The binder covers a mostly helical face of a carrier domain-containing protein from Myxococcota, where exposed hydrophobic side chains lie beside a run of acidic ones. All structures and effects on binding described here come from a structure prediction model, and none from a laboratory test.

Target sequence: MTSASFGDAMTTYDETLQVTTEILKKHVDGDRTIRPNDHIQNDLGLDSLGVMELVADIEDRFHVTIPNDVLTDISTVEDVAKALVKLKAADQSASA

Starting binder, a 64-residue minibinder: SPMSVEEYRRAYEELRKMGDEEKKKRLARRAIEIIEEALADPDISPDDKEELEKIRKELEELVN

Predicted complex (target, then binder):
Amino acid sequence: MTSASFGDAMTTYDETLQVTTEILKKHVDGDRTIRPNDHIQNDLGLDSLGVMELVADIEDRFHVTIPNDVLTDISTVEDVAKALVKLKAADQSASA
Amino acid sequence: SPMSVEEYRRAYEELRKMGDEEKKKRLARRAIEIIEEALADPDISPDDKEELEKIRKELEELVN
Repeated sequence: MTSASFGDAMTTYDETLQVTTEILKKHVDGDRTIRPNDHIQNDLGLDSLGVMELVADIEDRFHVTIPNDVLTDISTVEDVAKALVKLKAADQSASA
Repeated sequence: SPMSVEEYRRAYEELRKMGDEEKKKRLARRAIEIIEEALADPDISPDDKEELEKIRKELEELVN
């Protein structure tokens, strides 16, 4: 019987989610706790311009271009993180 | 879900008030791209098409 102690090392997804959450705090009023399953518009109160501003800040931070169909389909905070991981993988392939 | 015509109009009105000129132009360029994709939809109503074309022109003024 053994217990393994896991450090605080973060996966690519976890790092992306953390950074996305930090960026999103600039667009949400107050010290609200932001959770991965929060809906960006319905729960966090961003309107369509707010989503576009969020996306622009994310693109700058992660050095990616978010396609318009991905942008218009964004719903939850974790959906953004999942999309970013996928886009970073696709962007590396396109650069080849 | 796609943005409605009203959401584009409202976004333009808020965007032109933005003080950060580089962010304004960048968001205007993105909105233009999204509108062009909406205009390519064969099911778009004539009224929506006309209004989106007007919003696109107004956004193009922000970019220049």

At the outset, the binder's first helix lies against the target's Asp47, Ser48 and Leu49. Its second helix crosses the target's Met52 and Ala56, reaching acidic Glu59 and Asp60 and the patch around Asn68 and Leu71. Each design adds mutations to the parent, the best binder so far.

What happens with Ser1Leu, Glu14Trp and Arg30Tyr together?

Predicted affinity decreases sharply, and the binder sits differently. In the parent, Arg30 on the second helix forms a salt bridge with the target's Glu59 and hydrogen bonds with Asn68 and the Ile66 backbone. Tyrosine makes only nonpolar contacts, with Met52, Leu71 and Thr72. The binder's N-terminus loses its hydrogen bond to Asp73, while Trp14 spreads from Leu49 onto Met52 and Glu53. The added packing apparently cannot replace the polar links.

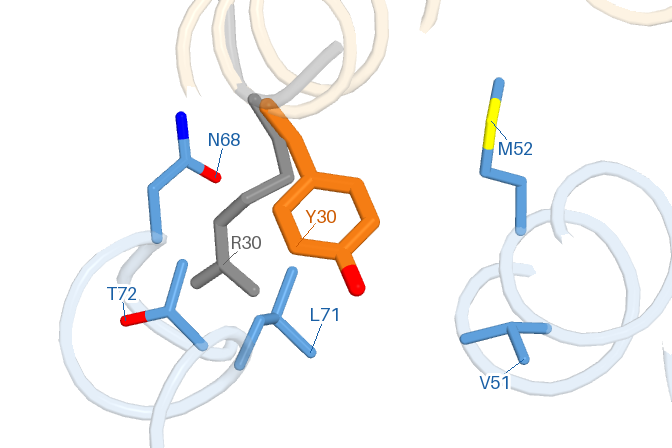
Arg30Tyr near the target's Met52, Leu71 and Thr72, with the old binder laid onto the new pose, the old side chain gray, the new one orange and target residues blue. These views use one predicted model apiece and draw its polar contacts as dashes; the text counts only contacts that most of the models share.

How does the binder fare with Glu14Gln, Arg26Ile and Arg30Gln?

It is far inferior by the score, and the model cannot place it reliably. The parent's Arg26, a turn from Arg30, pairs with the target's Glu59 and Asp60. Neutralizing both arginines probably leaves that acidic patch without partners, though the change at position 14 may also contribute.

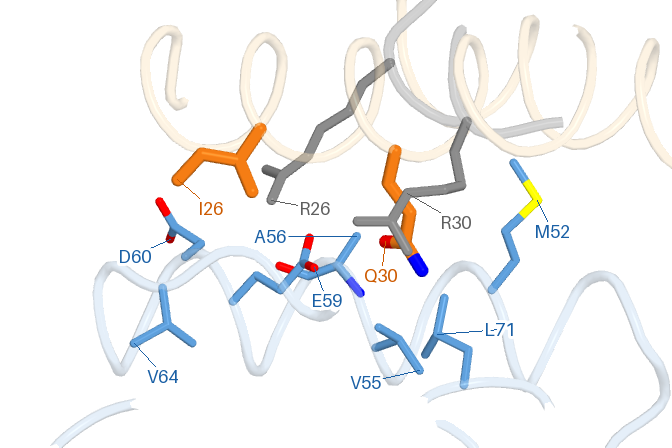
Arg30Gln and Arg26Ile with the target's Met52, Ala56, Glu59 and Asp60.

What does Arg30Tyr do alone?

Predicted affinity decreases steeply, with no dependable pose. This mutation is therefore enough to undo the modelled interface. A rigid, neutral ring presumably cannot copy arginine, whose chain lies along the target's Met52 and Leu71 while its charged tip reaches Glu59.

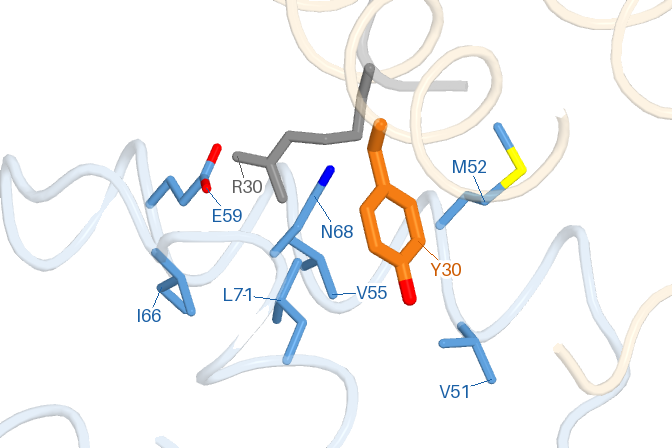
Arg30Tyr among the target's Met52, Glu59, Ile66, Asn68 and Leu71.

What comes of Ser1Gly, Arg30His and Ile34Leu?

This design is much inferior by the score, and its placement is uncertain. Histidine is shorter than arginine and mostly uncharged, so it probably misses the target's Glu59. The parent's Ile34 rests on Asn68, Leu71 and Thr72, but its share of the loss cannot be separated, nor can that of Ser1.

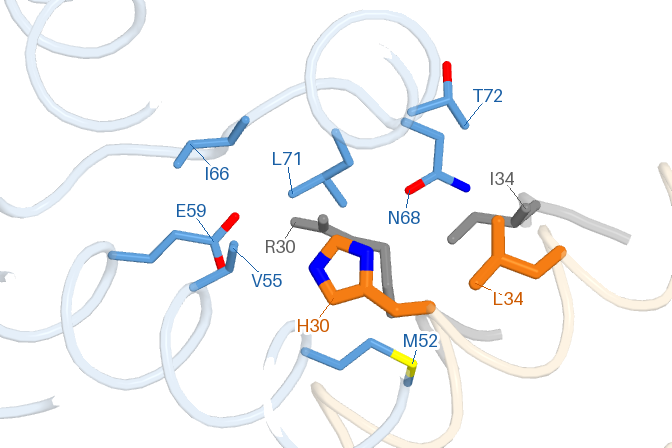
Arg30His and Ile34Leu beside the target's Glu59, Asn68, Leu71 and Thr72.

And Leu27Arg by itself?

A large decrease in predicted affinity follows, and no convincing complex forms. The binder's Leu27 sits on the second helix against the target's Met52 and Glu53. Even with that glutamate nearby, the spot seems to need a compact hydrophobic side chain rather than a long, charged one.

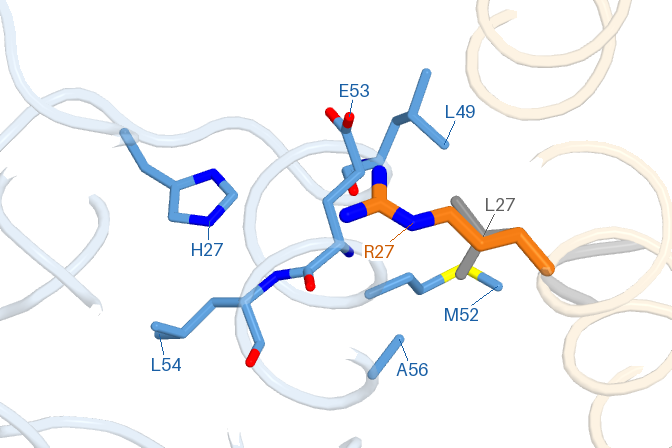
Leu27Arg near the target's Leu49, Met52 and Glu53, with the variant laid onto the parent's pose.

Where do Arg10Asn, Met18Tyr and Arg26Tyr lead?

The result is far inferior by the score. On the first helix, position 10 gives up its salt bridge to the target's Asp47. Tyr26 still touches Ala56 and hydrogen bonds to Glu59, but the salt bridges to Glu59 and Asp60 are gone, and the binder's Arg30 slips off Leu71. Tyr18, in a loop, gains a hydrogen bond to Glu53. Neutral hydrogen bonds seem a poor trade for charge pairs here.

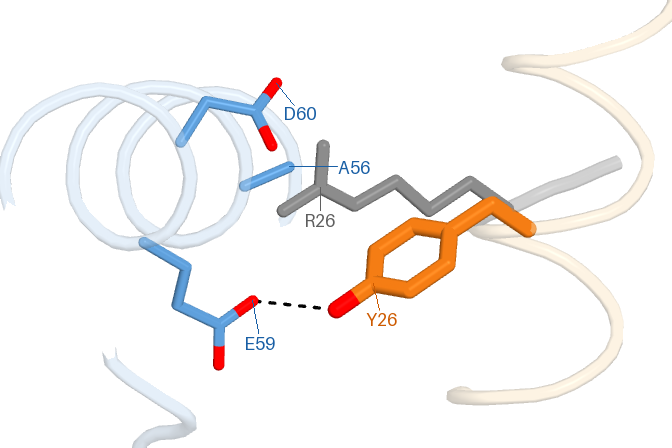
Arg26Tyr facing the target's Ala56, Glu59 and Asp60.

What is the effect of Glu7Arg, Lys23Met and Ala31Leu?

Predicted affinity decreases greatly, and the model finds no trustworthy arrangement. In the parent, Glu7 hydrogen bonds to the target's Ser48, Lys23 grazes Glu53 and Asp57, and Ala31 just reaches Met52. A lost hydrogen bond, a lost charge or crowding by leucine could each be responsible.

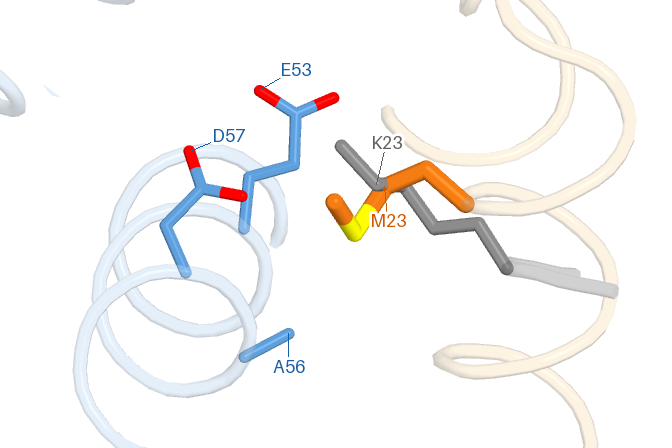
Lys23Met near the target's Glu53, Ala56 and Asp57.

What about Met18Phe, Leu27Glu and Arg30Glu?

By the score this binder is far inferior, and it has no settled pose. Two negative charges now face an already acidic surface, in place of side chains that met the target's Met52, Glu53 and Glu59. Repulsion is a likely cause, and it obscures any effect of Phe18.

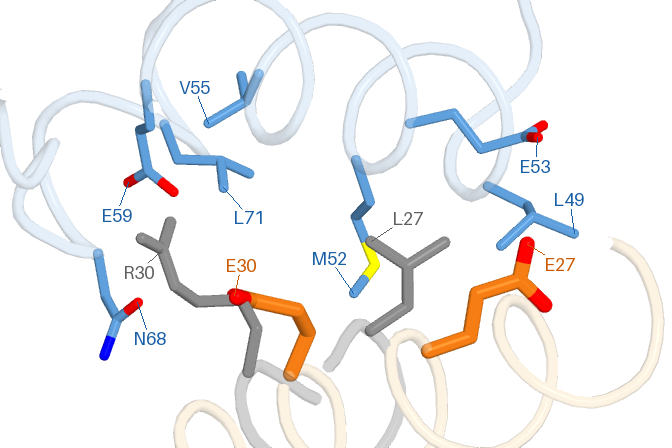
Arg30Glu and Leu27Glu by the target's Met52, Glu53 and Glu59, with the variant laid onto the parent's pose.

How does Glu33Ser compare with the parent?

Predicted affinity increases, and this design becomes the parent. Serine on the second helix hydrogen bonds to the target's Asn68 just as glutamate did, so the contacts do not explain the gain. Shedding a negative charge near an acidic target may help.

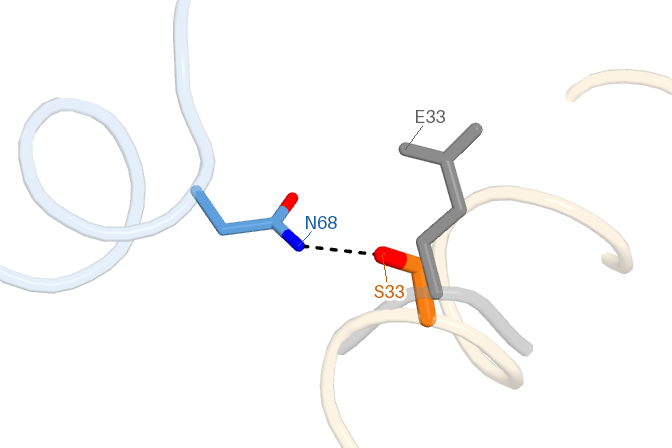
Glu33Ser beside the target's Asn68.

What follows from Ser1Asn, Met3Gln and Leu15Ala?

Predicted affinity decreases heavily, leaving the pose in doubt. The parent's Met3, in the N-terminal loop, lies against the target's Ser48, while Ser1 and Leu15 only brush Thr72 and Leu49. Making position 3 polar and position 15 small may strip hydrophobic cover from this end of the site.

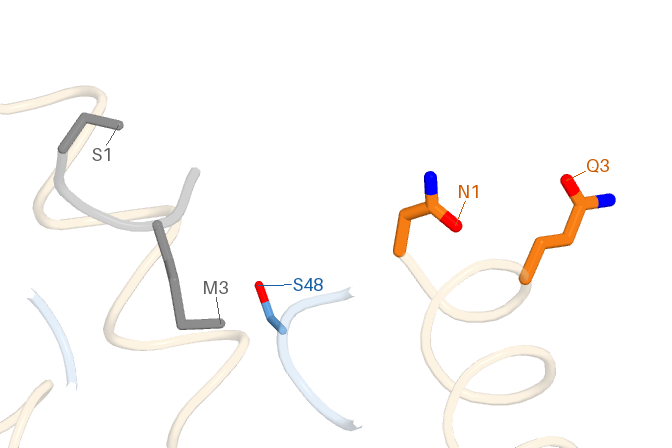
Ser1Asn and Met3Gln with the target's Ser48, the variant laid onto the parent's pose.

How do Ala11Glu, Glu14Arg and Leu27Phe play out?

The combination is much inferior by the score and cannot be docked with confidence. The binder's positions 11 and 14 both face the target's hydrophobic Leu49. A carboxylate replacing the small Ala11 may fit badly there, and a ring at 27 may crowd Met52, but no mutation is tested separately.

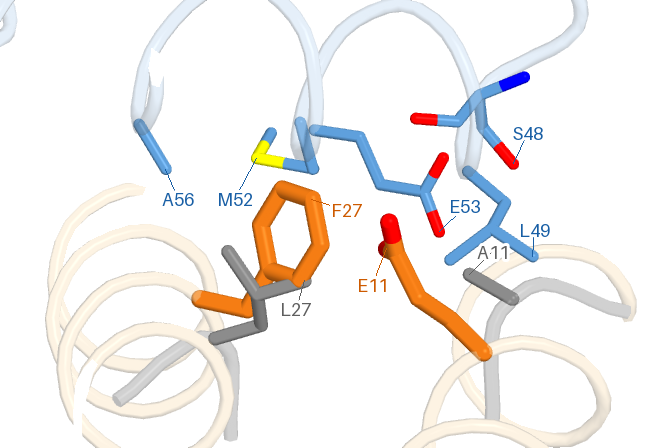
Leu27Phe and Ala11Glu near the target's Ser48, Leu49, Met52 and Glu53.

What if Leu27Phe comes with Ser33Val and Ile34Val?

Again there is a large decrease in predicted affinity and no reliable pose. Valine at 33 has no hydroxyl to offer the target's Asn68, and valine at 34 has less reach toward Thr72. Phe27 is shared with the previous design, which casts suspicion on it without proving it the cause.

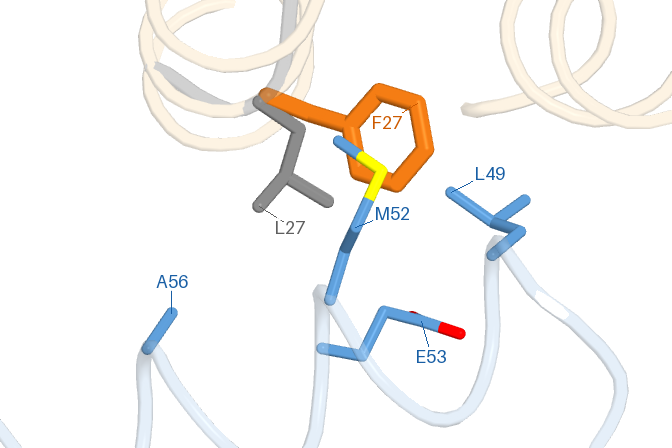
Leu27Phe by the target's Leu49, Met52 and Glu53, with the variant laid onto the parent's pose.

What does the model make of Arg30Lys?

It is far inferior by the score. Lysine keeps the salt bridge to the target's Glu59, but loses the hydrogen bonds to Asn68 and the Ile66 backbone as well as the contact with Leu71. Positive charge alone is evidently insufficient, probably because arginine's broad guanidinium group can serve several partners at once.

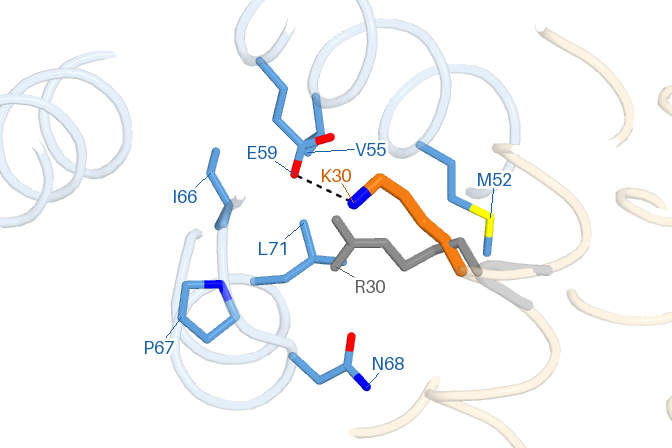
Arg30Lys among the target's Glu59, Ile66, Asn68 and Leu71.

What results from Met3Phe, Glu14Arg and Lys23Arg?

This design is superior by the score, and all three mutations carry forward. Phe3 extends the loop's contact from the target's Ser48 onto hydrophobic Val51 and Met52. Arg14 stays against Leu49 and adds a salt bridge to Asp47. Arg23 keeps lysine's salt bridge to Asp57 and adds a hydrogen bond to the Glu53 backbone, while the binder's Glu7 gains a backbone hydrogen bond with Ser48. Each change suits its surroundings, so none can take sole credit.

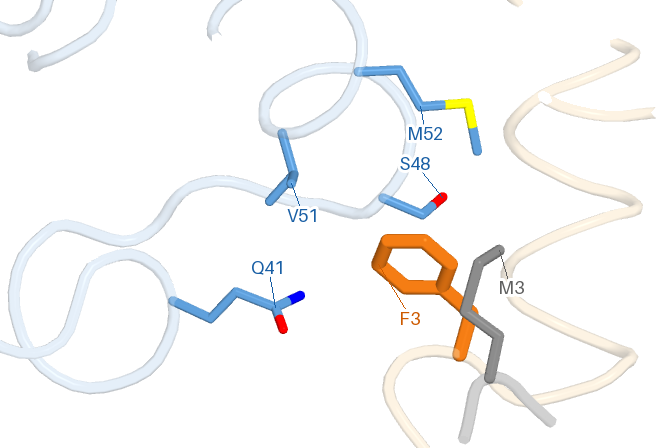
Met3Phe with the target's Gln41, Ser48, Val51 and Met52.

How does this parent respond to Arg26Glu, Leu27Phe and Arg30Glu?

Predicted affinity decreases drastically, and no credible pose remains. Both arginines that paired with the target's Glu59 become acids, likely turning attraction into repulsion. The leucine that nestled among Leu49, Met52 and Glu53 is replaced too.

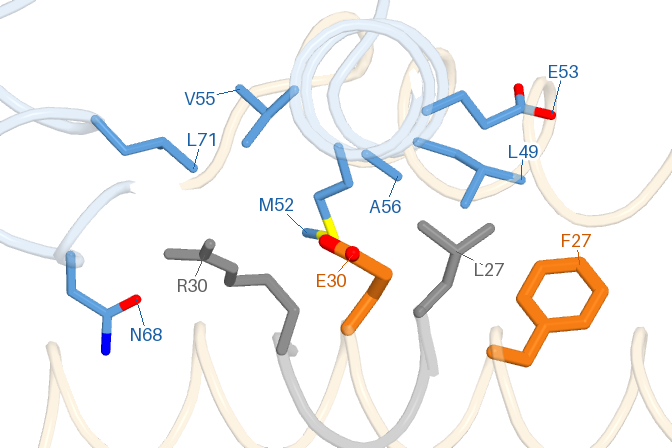
Arg30Glu and Leu27Phe near the target's Leu49, Met52 and Asn68, with the variant laid onto the parent's pose.

What changes with Arg14Tyr, Arg30Leu and Ile34Leu?

The binder is far inferior by the score. Tyr14 lies across the target's Leu49, Met52 and Glu53 but cannot form the salt bridge with Asp47. Leu30 touches only Met52, Leu34 makes no lasting contact, and the binder's Glu37 loses its hydrogen bond to Asn68. This part of the second helix seems to come loose without arginine's polar links.

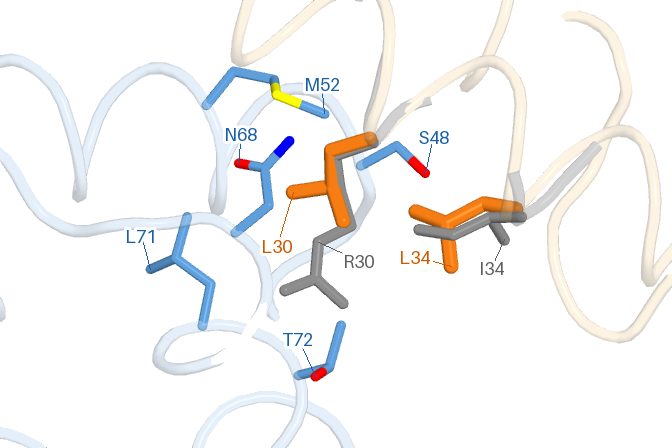
Arg30Leu and Ile34Leu with the target's Met52, Asn68 and Leu71, the old binder laid onto the new pose.

What difference does Pro2Met make?

Predicted affinity is essentially unchanged, so the parent stays. Proline in the N-terminal loop touches the target's Thr72, and methionine also reaches Gln41, Val51 and Ile74. The binder's Phe3 picks up Thr72 as well. Wider contact brings no modelled benefit, perhaps because the loop loses proline's rigidity.

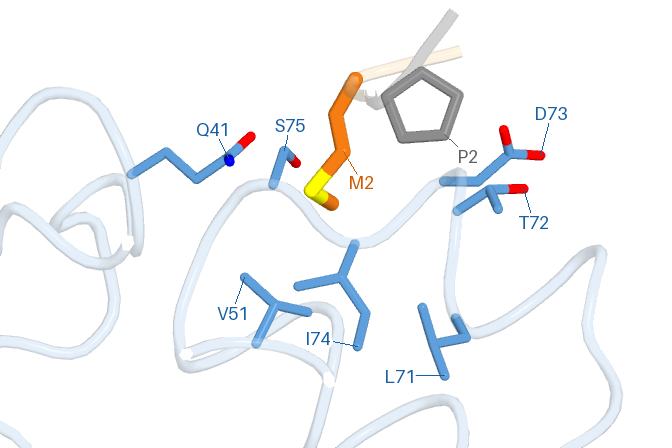
Pro2Met near the target's Gln41, Val51, Thr72 and Ile74.

What happens when the binder takes Arg23Trp, Ile34Leu and Asp47Ala?

Predicted affinity increases, and these mutations are kept. Trp23 gives up the salt bridge to the target's Asp57, but lays its ring on Glu53 and Ala56 and hydrogen bonds to Glu53. Leu34 retains Asn68 and leaves Leu71, which the binder's Pro2 now touches, and Met18 settles against Leu49. The binder's own position 47, on its third helix, has no lasting target contact before or after, though losing its charge could help. Tryptophan's packing is a plausible source of the gain, but it is not isolated.

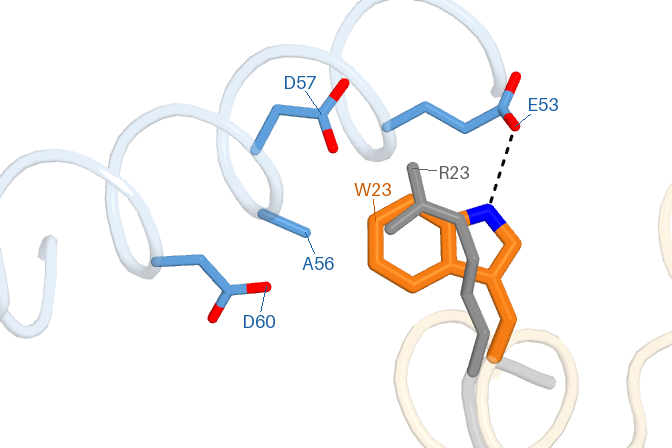
Arg23Trp with the target's Glu53, Ala56, Asp57 and Asp60.

This design is the best overall, far superior to the start by the score and with a confidently predicted interface. It carries Met3Phe, Glu14Arg, Lys23Trp, Glu33Ser, Ile34Leu and Asp47Ala.

Final sequence: SPFSVEEYRRAYERLRKMGDEEWKKRLARRAISLIEEALADPDISPADKEELEKIRKELEELVN

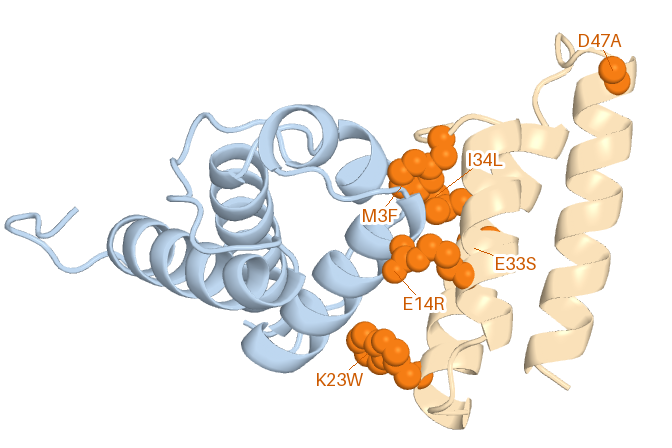
The whole final complex, with the target pale blue, the binder pale orange and side chains that differ from the start as orange spheres.

The predictions favor a binder that covers the target's Leu49 and Met52 with hydrophobic groups and meets the surrounding acids with arginine. The clearest requirement is Arg30, which ties together the target's Glu59, Ile66 and Asn68 and which even lysine cannot replace. Leu27 suits the hydrophobic center, and Arg26 complements Glu59 and Asp60, although it is only ever changed alongside other residues.

Around that core, the model favors a small hydrogen-bonding residue at 33, facing the target's Asn68. With less certainty, it favors phenylalanine at 3 over Val51 and Met52, arginine at 14 beside Asp47, and tryptophan at 23 over Glu53 and Ala56. The predictions argue against charged or bulkier residues at 27, acids facing the target's acidic patch, and trading the arginines at 26 and 30 for hydrophobic contact.